A phenylalanine, the only one in its sequence, marks the binding site on this target, an HTH MarR-type domain-containing protein from Actinomycetes. The binder is a 70-residue minibinder with three helices. Every structure and every effect on binding described here is a computational judgement, drawn from how a predicted interface scores, and none is measured.

Target sequence: MPLTARSDFAVLAALEEYGALSQADLGRRLGLDRNDVSGIVTRLQTGGHLDRQADPGDRRRNLVTINQAGRRYLEQIQRNADKAQAELLSSLDEDERRQLHALLVKVLEGHKPEPA

Starting binder sequence: SKYRLRAYIAARKLAAYIKNGGEGDPSAVEDARDVLKDIFLSVPPDDPEGIDEALEDAAFFLNILLEELQ

Backbone model:
């Protein structure tokens, strides 16, 4: 997945899940600094995938929202990722996938931090 | 799936933690383990479609992690 598709995914997915967010909110949720967020938002808005609006509670701030074109782009990114990951797993048959899942469950359950 | 955004965030935090020699945000390892745990423990062992989705979510996590480490 290209670097731009990864960052585009993260911003669009956060907006889809949480609704309208400020750029500061996006930075906090995604672990991105202010310049990174500003660049991603500008690219997505220029591409027609986001809308900006003034924050009703603070006119110095803008909220961004995902629009219908942004949701279609998010779906395309996810379909491309699904295809790449299915290709990665294609060397394993159903029994091997089941065995791999069981081994990973065993590892993750065995590493529980439990109080003494 | 519903875990992809959490997986993205956790993988990036873990990559940053690794690149910083195990310093920085101390929750990076726990957040990564917790999302992987939620992915795999949410699927019963007799659900082959769910197993495939869980493995794809884990593959998504790994791909983000490896790309961030490059």
């Amino acid at each position: 997945m290209p670097l731009t598709a990864r960052s585009d995914f993260a911003v669009l997915a956060a907006l889809e899940e949480y609704g309208a967010l400020s750029q500061a909110d996006l930075g906090r949720r995604l672990g991105l600094d202010r310049n990174d967020v500003s660049g991603i938002v500008t690219r997505l808005q220029t591409g027609g995938h986001l809308d900006r609006q003034a924050d009703p509670g603070d006119r110095r701030r803008n909220l961004v929202t995902i629009n219908q074109a942004g949701r279609r782009y998010l779906e395309q990114i996810q379909r491309n990722a699904d295809k790449a990951q299915a290709e990665l797993l294609s060397s394993l048959d159903e029994d091997e996938r089941r065995q791999l899942h069981a081994l990973l469950v065993k590892v993750l359950e065995g590493h529980k931090p439990e109080p003494a | 799936s519903k875990y992809r955004l959490r997986a993205y965030i956790a993988a990036r935090k873990l990559a940053a933690y690794i690149k910083n020699g195990g310093e920085g945000d101390p929750s990076a390892v726990e957040d990564a383990r917790d999302v992987l745990k939620d992915i795999f423990l949410s699927v019963p062992p007799d659900d082959p479609e769910g197993i495939d989705e869980a493995l794809e979510d884990a593959a998504f996590f790994l791909n983000i992690l490896l790309e961030e480490l490059q």

Binder helix 1 lies against target Phe9, Ala13, Ala14 and Leu30. Helix 2 meets the target's C-terminal helix around Leu108, and helix 3 runs from target Arg97 past Gln85 to Arg6. Each step makes one or more replacements in the parent, the best design so far. Replaced residues always belong to the binder, and the partners they touch belong to the target.

## Step 1: Position 54

The replacement p.Ala54Val enlarges a helix 3 residue that only grazes target His101. The variant ranks level with the parent and is set aside. Valine packs against His101, and binder Phe40 picks up Val105, but the extra contact brings no predicted benefit.

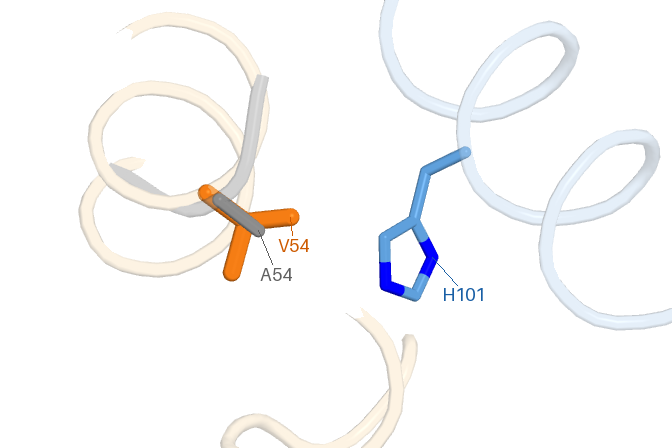
The p.Ala54Val replacement beside target His101, with the old side chain gray, the new one orange and target residues blue. Dashes in these pictures mark polar contacts in a single prediction; a bond that most other predictions lack is treated as absent in the text.

## Step 2: Position 60

On helix 3, p.Phe60Leu removes a ring that rests on target Met1 and Phe9. This design ranks lower. Leucine merely brushes Met1 and Gln85 and loses Phe9, suggesting that the spot needs the reach and flat face of an aromatic ring.

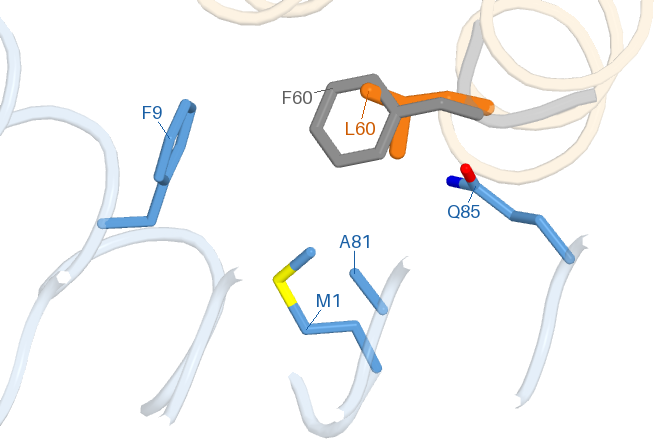
The p.Phe60Leu replacement with target Met1, Phe9, Ala81 and Gln85.

## Step 3: Positions 4, 41, 55 and 56

Next comes p.Arg4Lys + p.Leu41Met + p.Leu55Ala + p.Glu56Ala. In the parent, Arg4 engages target Phe9, Asp82 and Gln85, while Leu41 touches Val105 and Glu109. Leu55 lies among Leu89, Arg97 and Leu100, and Glu56 sits against Gln85 near Asp82.

The combination is inferior by the score, and the binder cannot be placed reliably. Lost hydrophobic bulk at position 55 is a plausible cause, though no replacement is isolated.

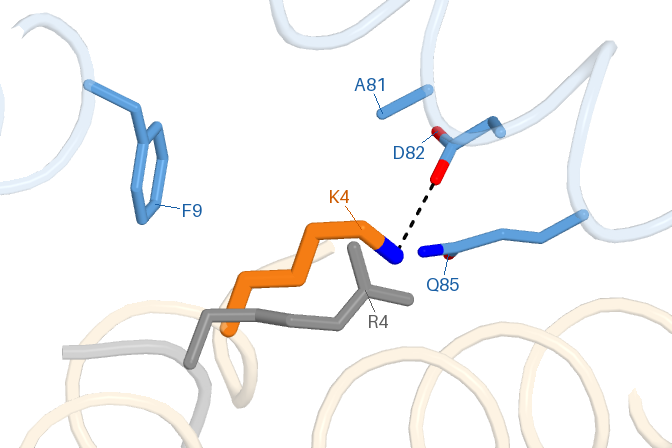
The p.Arg4Lys replacement with target Phe9, Ala81, Asp82 and Gln85.

## Step 4: Position 56

With p.Glu56Arg, the charge is reversed on a helix 3 residue that touches target Gln85 and lies close to the equally negative Asp82. The variant ranks higher and becomes the parent. Arginine forms a salt bridge with Asp82 and packs along Gln85 and Ala86, although binder Tyr8 lets go of Arg6. Trading repulsion for attraction probably explains the gain.

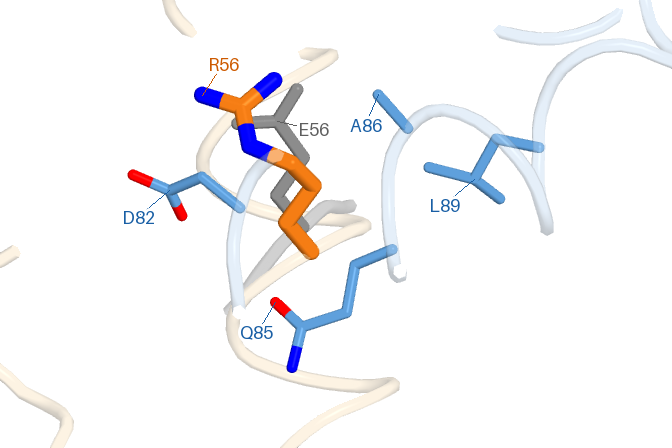
The p.Glu56Arg replacement with target Asp82, Gln85, Ala86 and Leu89.

## Step 5: Position 30

Another charge reversal, p.Glu30Lys, affects a helix 2 residue with no lasting partner on the target. The ranking is essentially unchanged, and the parent stays. Lysine finds no partner either. Binder Arg56 loses its bridge to Asp82 in this model, hinting that relief of repulsion may matter more in step 4 than the bridge itself.

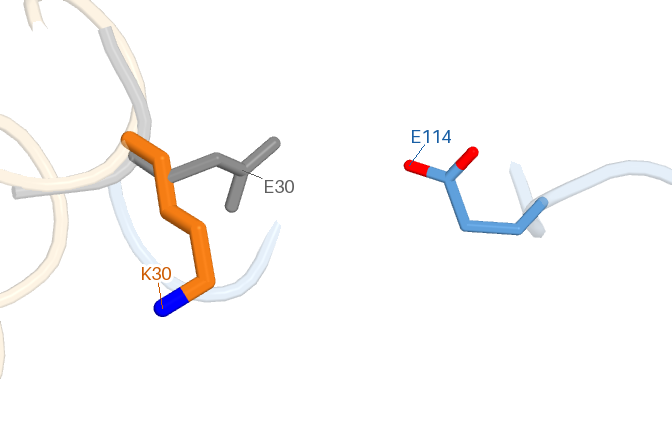
The p.Glu30Lys replacement with target Glu114.

## Step 6: Positions 4, 8, 55 and 68

This step applies p.Arg4Tyr + p.Tyr8Ile + p.Leu55Met + p.Glu68Trp. Arg4 and Leu55 have the partners described in step 3, Tyr8 rests on target Ala10, and Glu68 has no stable contact in this parent. The result ranks far worse. With no dependable pose to inspect, the damage cannot be traced to any one replacement.

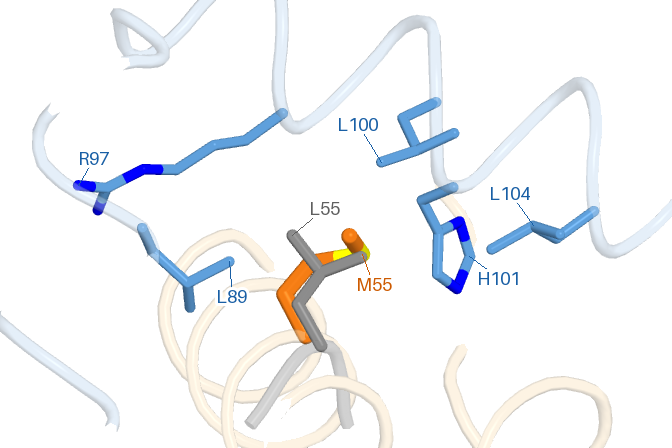
The p.Leu55Met replacement with target Leu89, Arg97, Leu100, His101 and Leu104.

## Step 7: Positions 37, 48, 54 and 68

In p.Lys37Glu + p.Pro48Phe + p.Ala54Val + p.Glu68Pro, the outgoing Lys37 touches target Leu108 and Pro48 touches Glu94. Ala54 grazes His101, and Glu68 is free.

The design ranks below the parent. Glu37 adds Lys112, Phe48 adds Arg98 and Val54 packs on His101, but binder Leu5 loses Ala14 and Ile51 loses Arg97. Valine alone was neutral earlier, so suspicion falls on the others, including a proline that could disturb the end of helix 3.

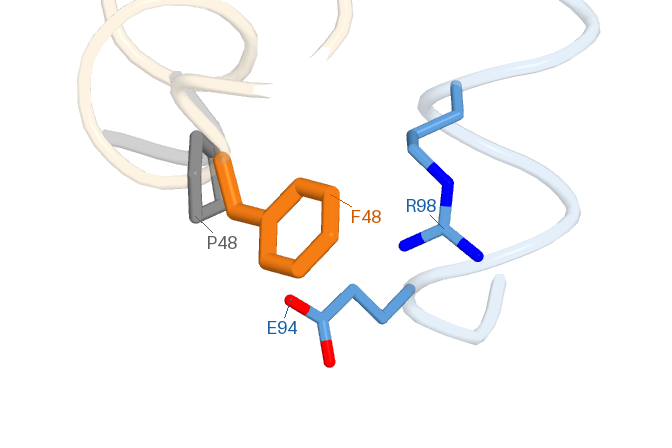
The p.Pro48Phe replacement with target Glu94 and Arg98.

## Step 8: Position 5

On helix 1, p.Leu5Met lengthens the side chain that covers target Ala13 and Ala14. By the score, it is inferior. Methionine keeps both alanines and reaches Tyr18 and Leu30, so lost contact is not the explanation. Compact, branched leucine may simply fit this shallow surface better than a flexible chain.

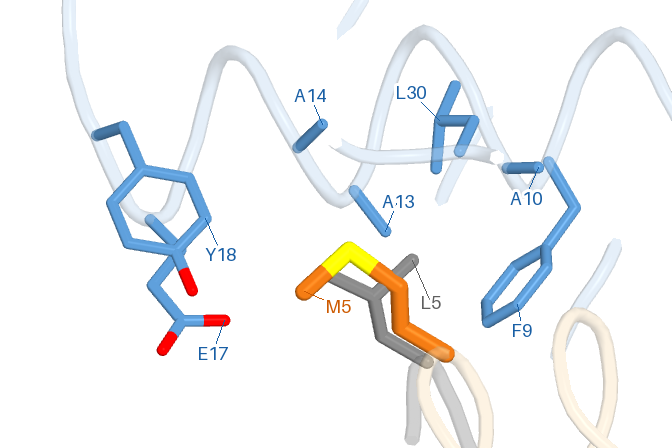
The p.Leu5Met replacement with target Ala13, Ala14, Tyr18, Leu30 and nearby residues.

## Step 9: Position 4

The replacement p.Arg4Asn shortens a helix 1 residue that packs on target Phe9, pairs with Asp82 and hydrogen-bonds to Gln85. It ranks about the same and is not kept. Asparagine retains only Phe9, so the polar links seem dispensable, perhaps because binder Arg56 now also serves Asp82.

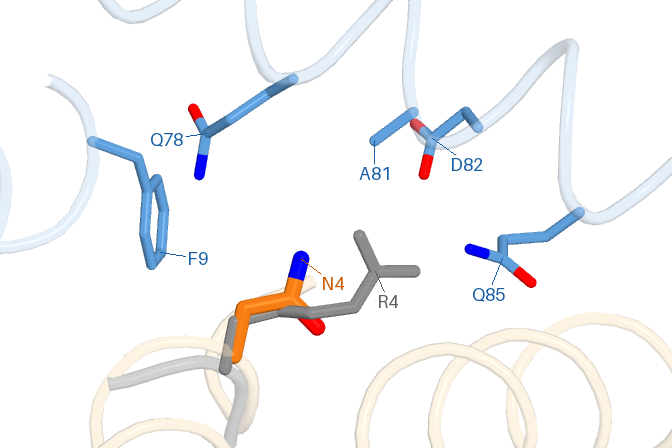
The p.Arg4Asn replacement with target Phe9, Gln78, Ala81, Asp82 and Gln85.

## Step 10: Position 59

Binder Ala59, on helix 3, lies just within reach of target Gln85 and Leu88, and p.Ala59Gln extends it. The variant ranks worse. Glutamine packs on both but gains no hydrogen bond, so it may pay for partly burying a polar amide beside a leucine.

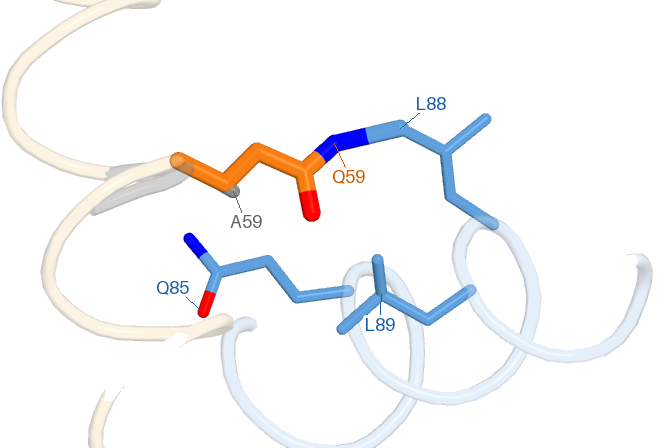
The p.Ala59Gln replacement with target Gln85, Leu88 and Leu89.

## Step 11: Position 67

Near the end of helix 3, p.Glu67Ile removes an acid that packs against target Arg6 and forms a salt bridge with it. The score finds the two designs comparable, and the parent stands. Isoleucine still leans on Arg6. The bridge probably contributes little, as is common where water competes for the charges.

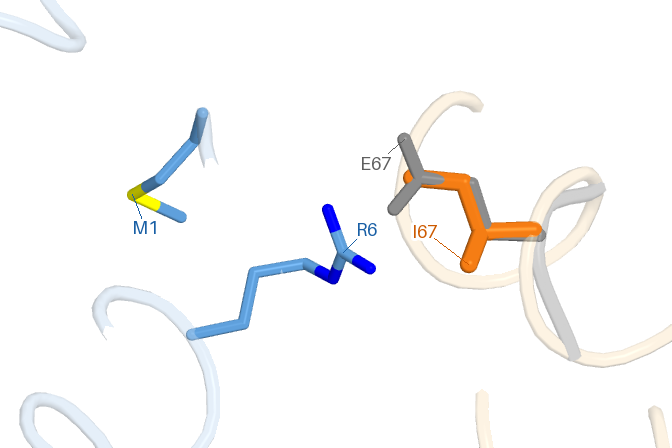
The p.Glu67Ile replacement with target Met1 and Arg6.

## Step 12: Position 40

On helix 2, p.Phe40Leu trims a residue that packs on target His101, Leu104 and Leu108 and makes a backbone hydrogen bond to His101. This variant is superior by the score and is carried forward.

Leucine keeps the hydrogen bond and both target leucines, while binder Leu55 takes over the packing on His101. Leu55 loses Leu89, and binder Asp52 stops packing on Arg97. The smaller side chain may let the helices settle together more comfortably.

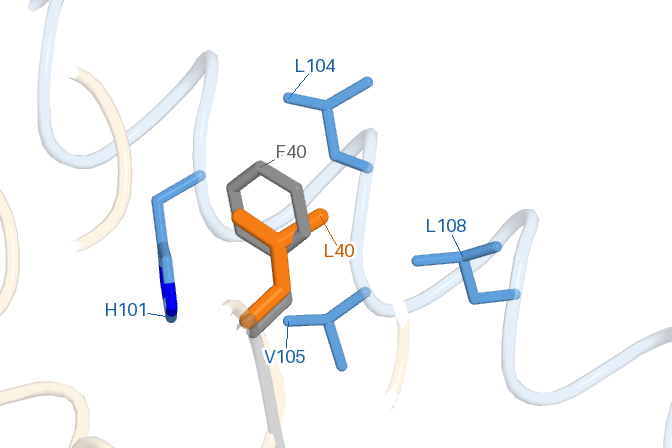
The p.Phe40Leu replacement with target His101, Leu104, Val105 and Leu108.

## Step 13: Position 55

The replacement p.Leu55Asn puts a polar group on helix 3 where leucine meets target Arg97, Leu100 and His101. It ranks lower. Asparagine stays against Leu100 and His101 and hydrogen-bonds to the Arg97 backbone, while binder Arg56 loses its salt bridge. The new bond probably cannot repay the loss of hydrophobic burial.

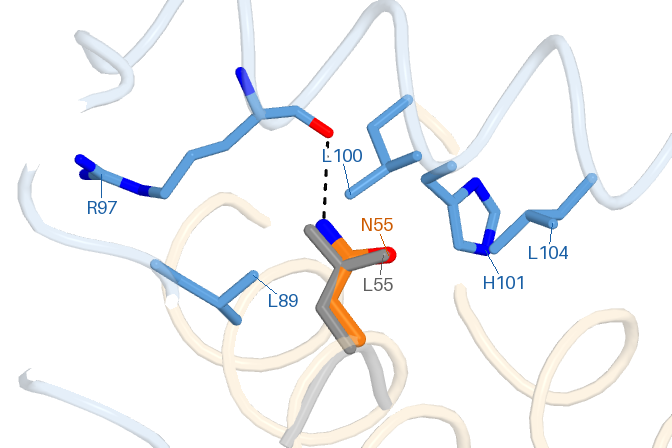
The p.Leu55Asn replacement with target Leu89, Arg97, Leu100, His101 and Leu104.

## Step 14: Positions 4, 34, 63 and 64

Here the change is p.Arg4His + p.Asp34Glu + p.Asn63Ser + p.Ile64Met. Beforehand, Arg4 contacts target Phe9 and Asp82, Asp34 has no regular partner, Asn63 hydrogen-bonds to Gln85 and Ile64 touches Arg6.

The combination ranks better and becomes the parent. His4 keeps only Phe9, Glu34 remains free, Ser63 skims Gln85, and Met64 covers Met1 as well as Arg6. Binder Leu41 gains Leu108, and Phe60 trades Met1 for Ala81. Improved packing may outweigh the lost polar links, but the credit belongs to the set.

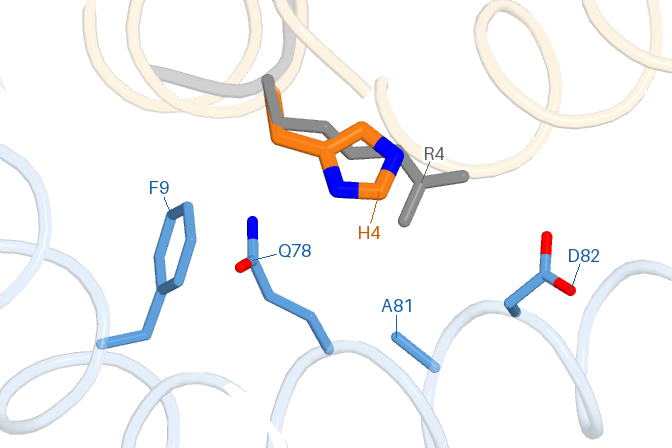
The p.Arg4His replacement with target Phe9, Gln78, Ala81 and Asp82.

## Step 15: Position 5

With p.Leu5Asn, the residue over target Ala13 and Ala14 turns polar. The design is far inferior by the score. Asparagine hydrogen-bonds to Glu16 and Gln78 but abandons Ala14, while binder His4 leaves Phe9 and Met64 leaves Arg6. Leucine apparently holds helix 1 in position, and new hydrogen bonds are a poor substitute.

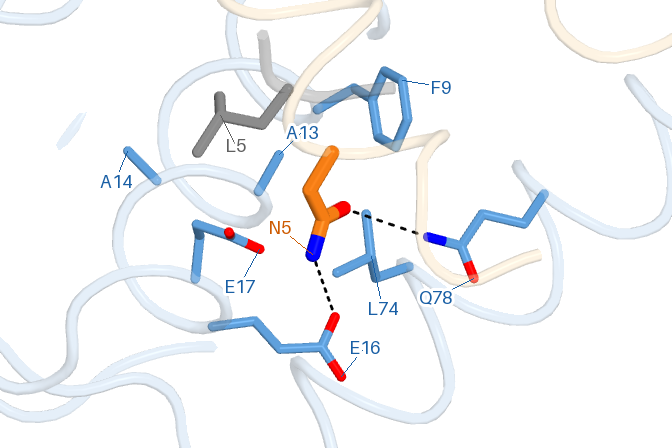
The p.Leu5Asn replacement with target Ala13, Ala14, Glu16, Gln78 and nearby residues.

## Step 16: Position 41

On helix 2, p.Leu41Trp enlarges a residue lying on target Val105 and Leu108. The parent ranks higher than this variant. Tryptophan keeps both partners and adds Glu109, so the contacts do not account for the drop, though the ring may be an awkward fit.

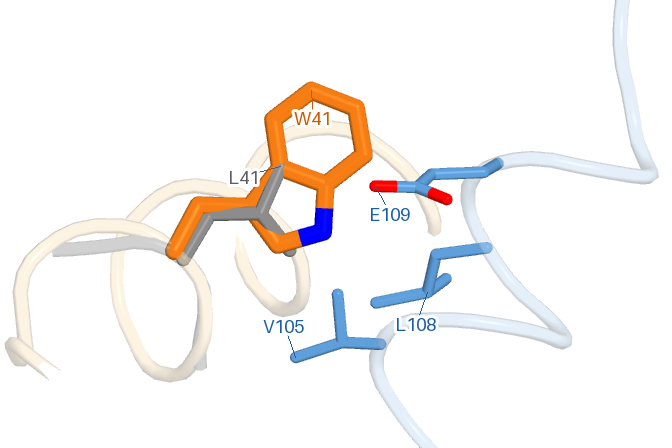
The p.Leu41Trp replacement with target Val105, Leu108 and Glu109.

## Step 17: Position 59

The replacement p.Ala59Leu adds nonpolar bulk where alanine touches target Gln85. It ranks on a par with the parent, which is retained. Leucine also reaches Leu88 and Leu89, while binder Leu41 loses Leu108. Together with step 10, this suggests that the position tolerates a nonpolar extension better than a polar one.

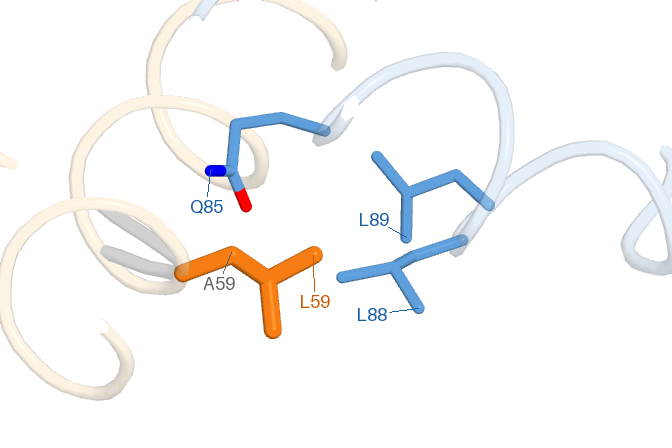
The p.Ala59Leu replacement with target Gln85, Leu88 and Leu89.

## Step 18: Position 55

In this parent, Leu55 nestles among target Leu89, Arg97, Leu100 and His101, and p.Leu55Phe makes it aromatic. The variant ranks far lower. Phenylalanine keeps all these partners and adds Leu104, so the likelier problem is crowding. Given the asparagine result, the pocket seems selective for both size and hydrophobicity.

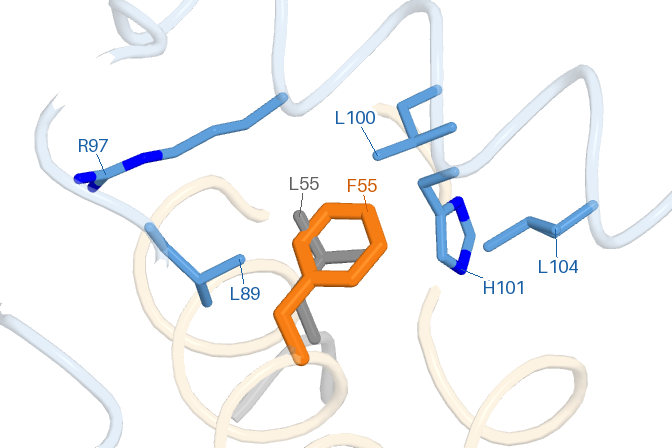
The p.Leu55Phe replacement with target Leu89, Arg97, Leu100, His101 and Leu104.

## Step 19: Positions 1, 5, 45 and 67

This step combines p.Ser1His + p.Leu5Ser + p.Pro45Gln + p.Glu67Val. The loop residues Ser1 and Pro45 lightly touch target Gln78 and Arg98, respectively. Leu5 covers Ala13 and Ala14, and Glu67 engages Met1 and Arg6.

The design ranks far worse. His1 changes little, Gln45 hydrogen-bonds to His101 and Val67 keeps only its packing on Arg6. Ser5 loses Ala14, and binder Ile9 slips off Leu30. The resemblance to step 15 makes position 5 a suspect, without isolating it.

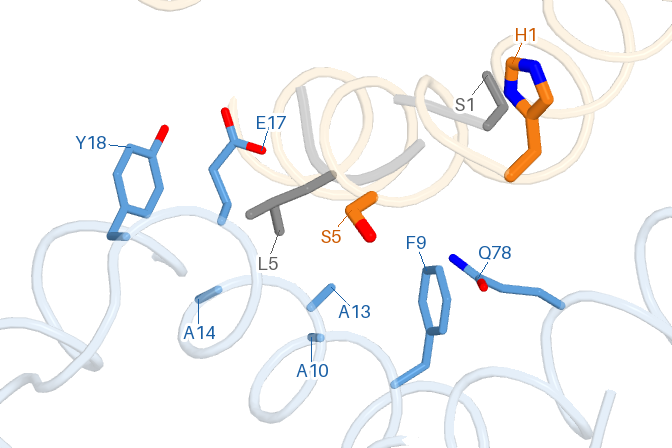
The p.Leu5Ser and p.Ser1His replacements with target Phe9, Ala13, Ala14, Gln78 and nearby residues.

## What the target asks of a binder

The best design comes from step 14 and carries p.Arg4His + p.Asp34Glu + p.Phe40Leu + p.Glu56Arg + p.Asn63Ser + p.Ile64Met. It ranks far better than the start, with a confidently predicted interface.

Final binder sequence: SKYHLRAYIAARKLAAYIKNGGEGDPSAVEDAREVLKDILLSVPPDDPEGIDEALRDAAFFLSMLLEELQ

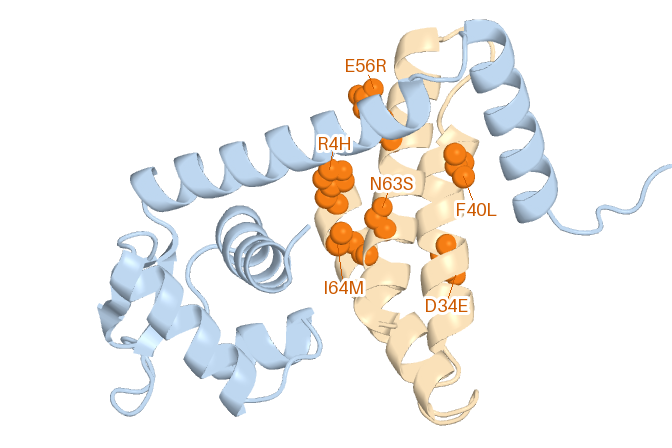
The final complex, with the target pale blue, the binder pale orange and side chains that differ from the start shown as orange spheres.

The predictions favor well-fitted hydrophobic side chains at the core. Binder position 5 wants leucine over target Ala13 and Ala14, and position 55 wants leucine in the pocket around Leu100. Leucines at 40 and 41 suit target Leu104, Val105 and Leu108, while phenylalanine at 60 suits Phe9. Near target Asp82, arginine is preferred to glutamate at binder position 56.

Binder positions 4 and 67 can give up their salt bridges at little predicted cost, and 54 and 59 accept modest nonpolar growth without reward. The models argue against polar residues at 5, 55 and 59, large rings at 40, 41 and 55, and a smaller side chain at 60. On this target, added contact alone is a poor guide to predicted affinity.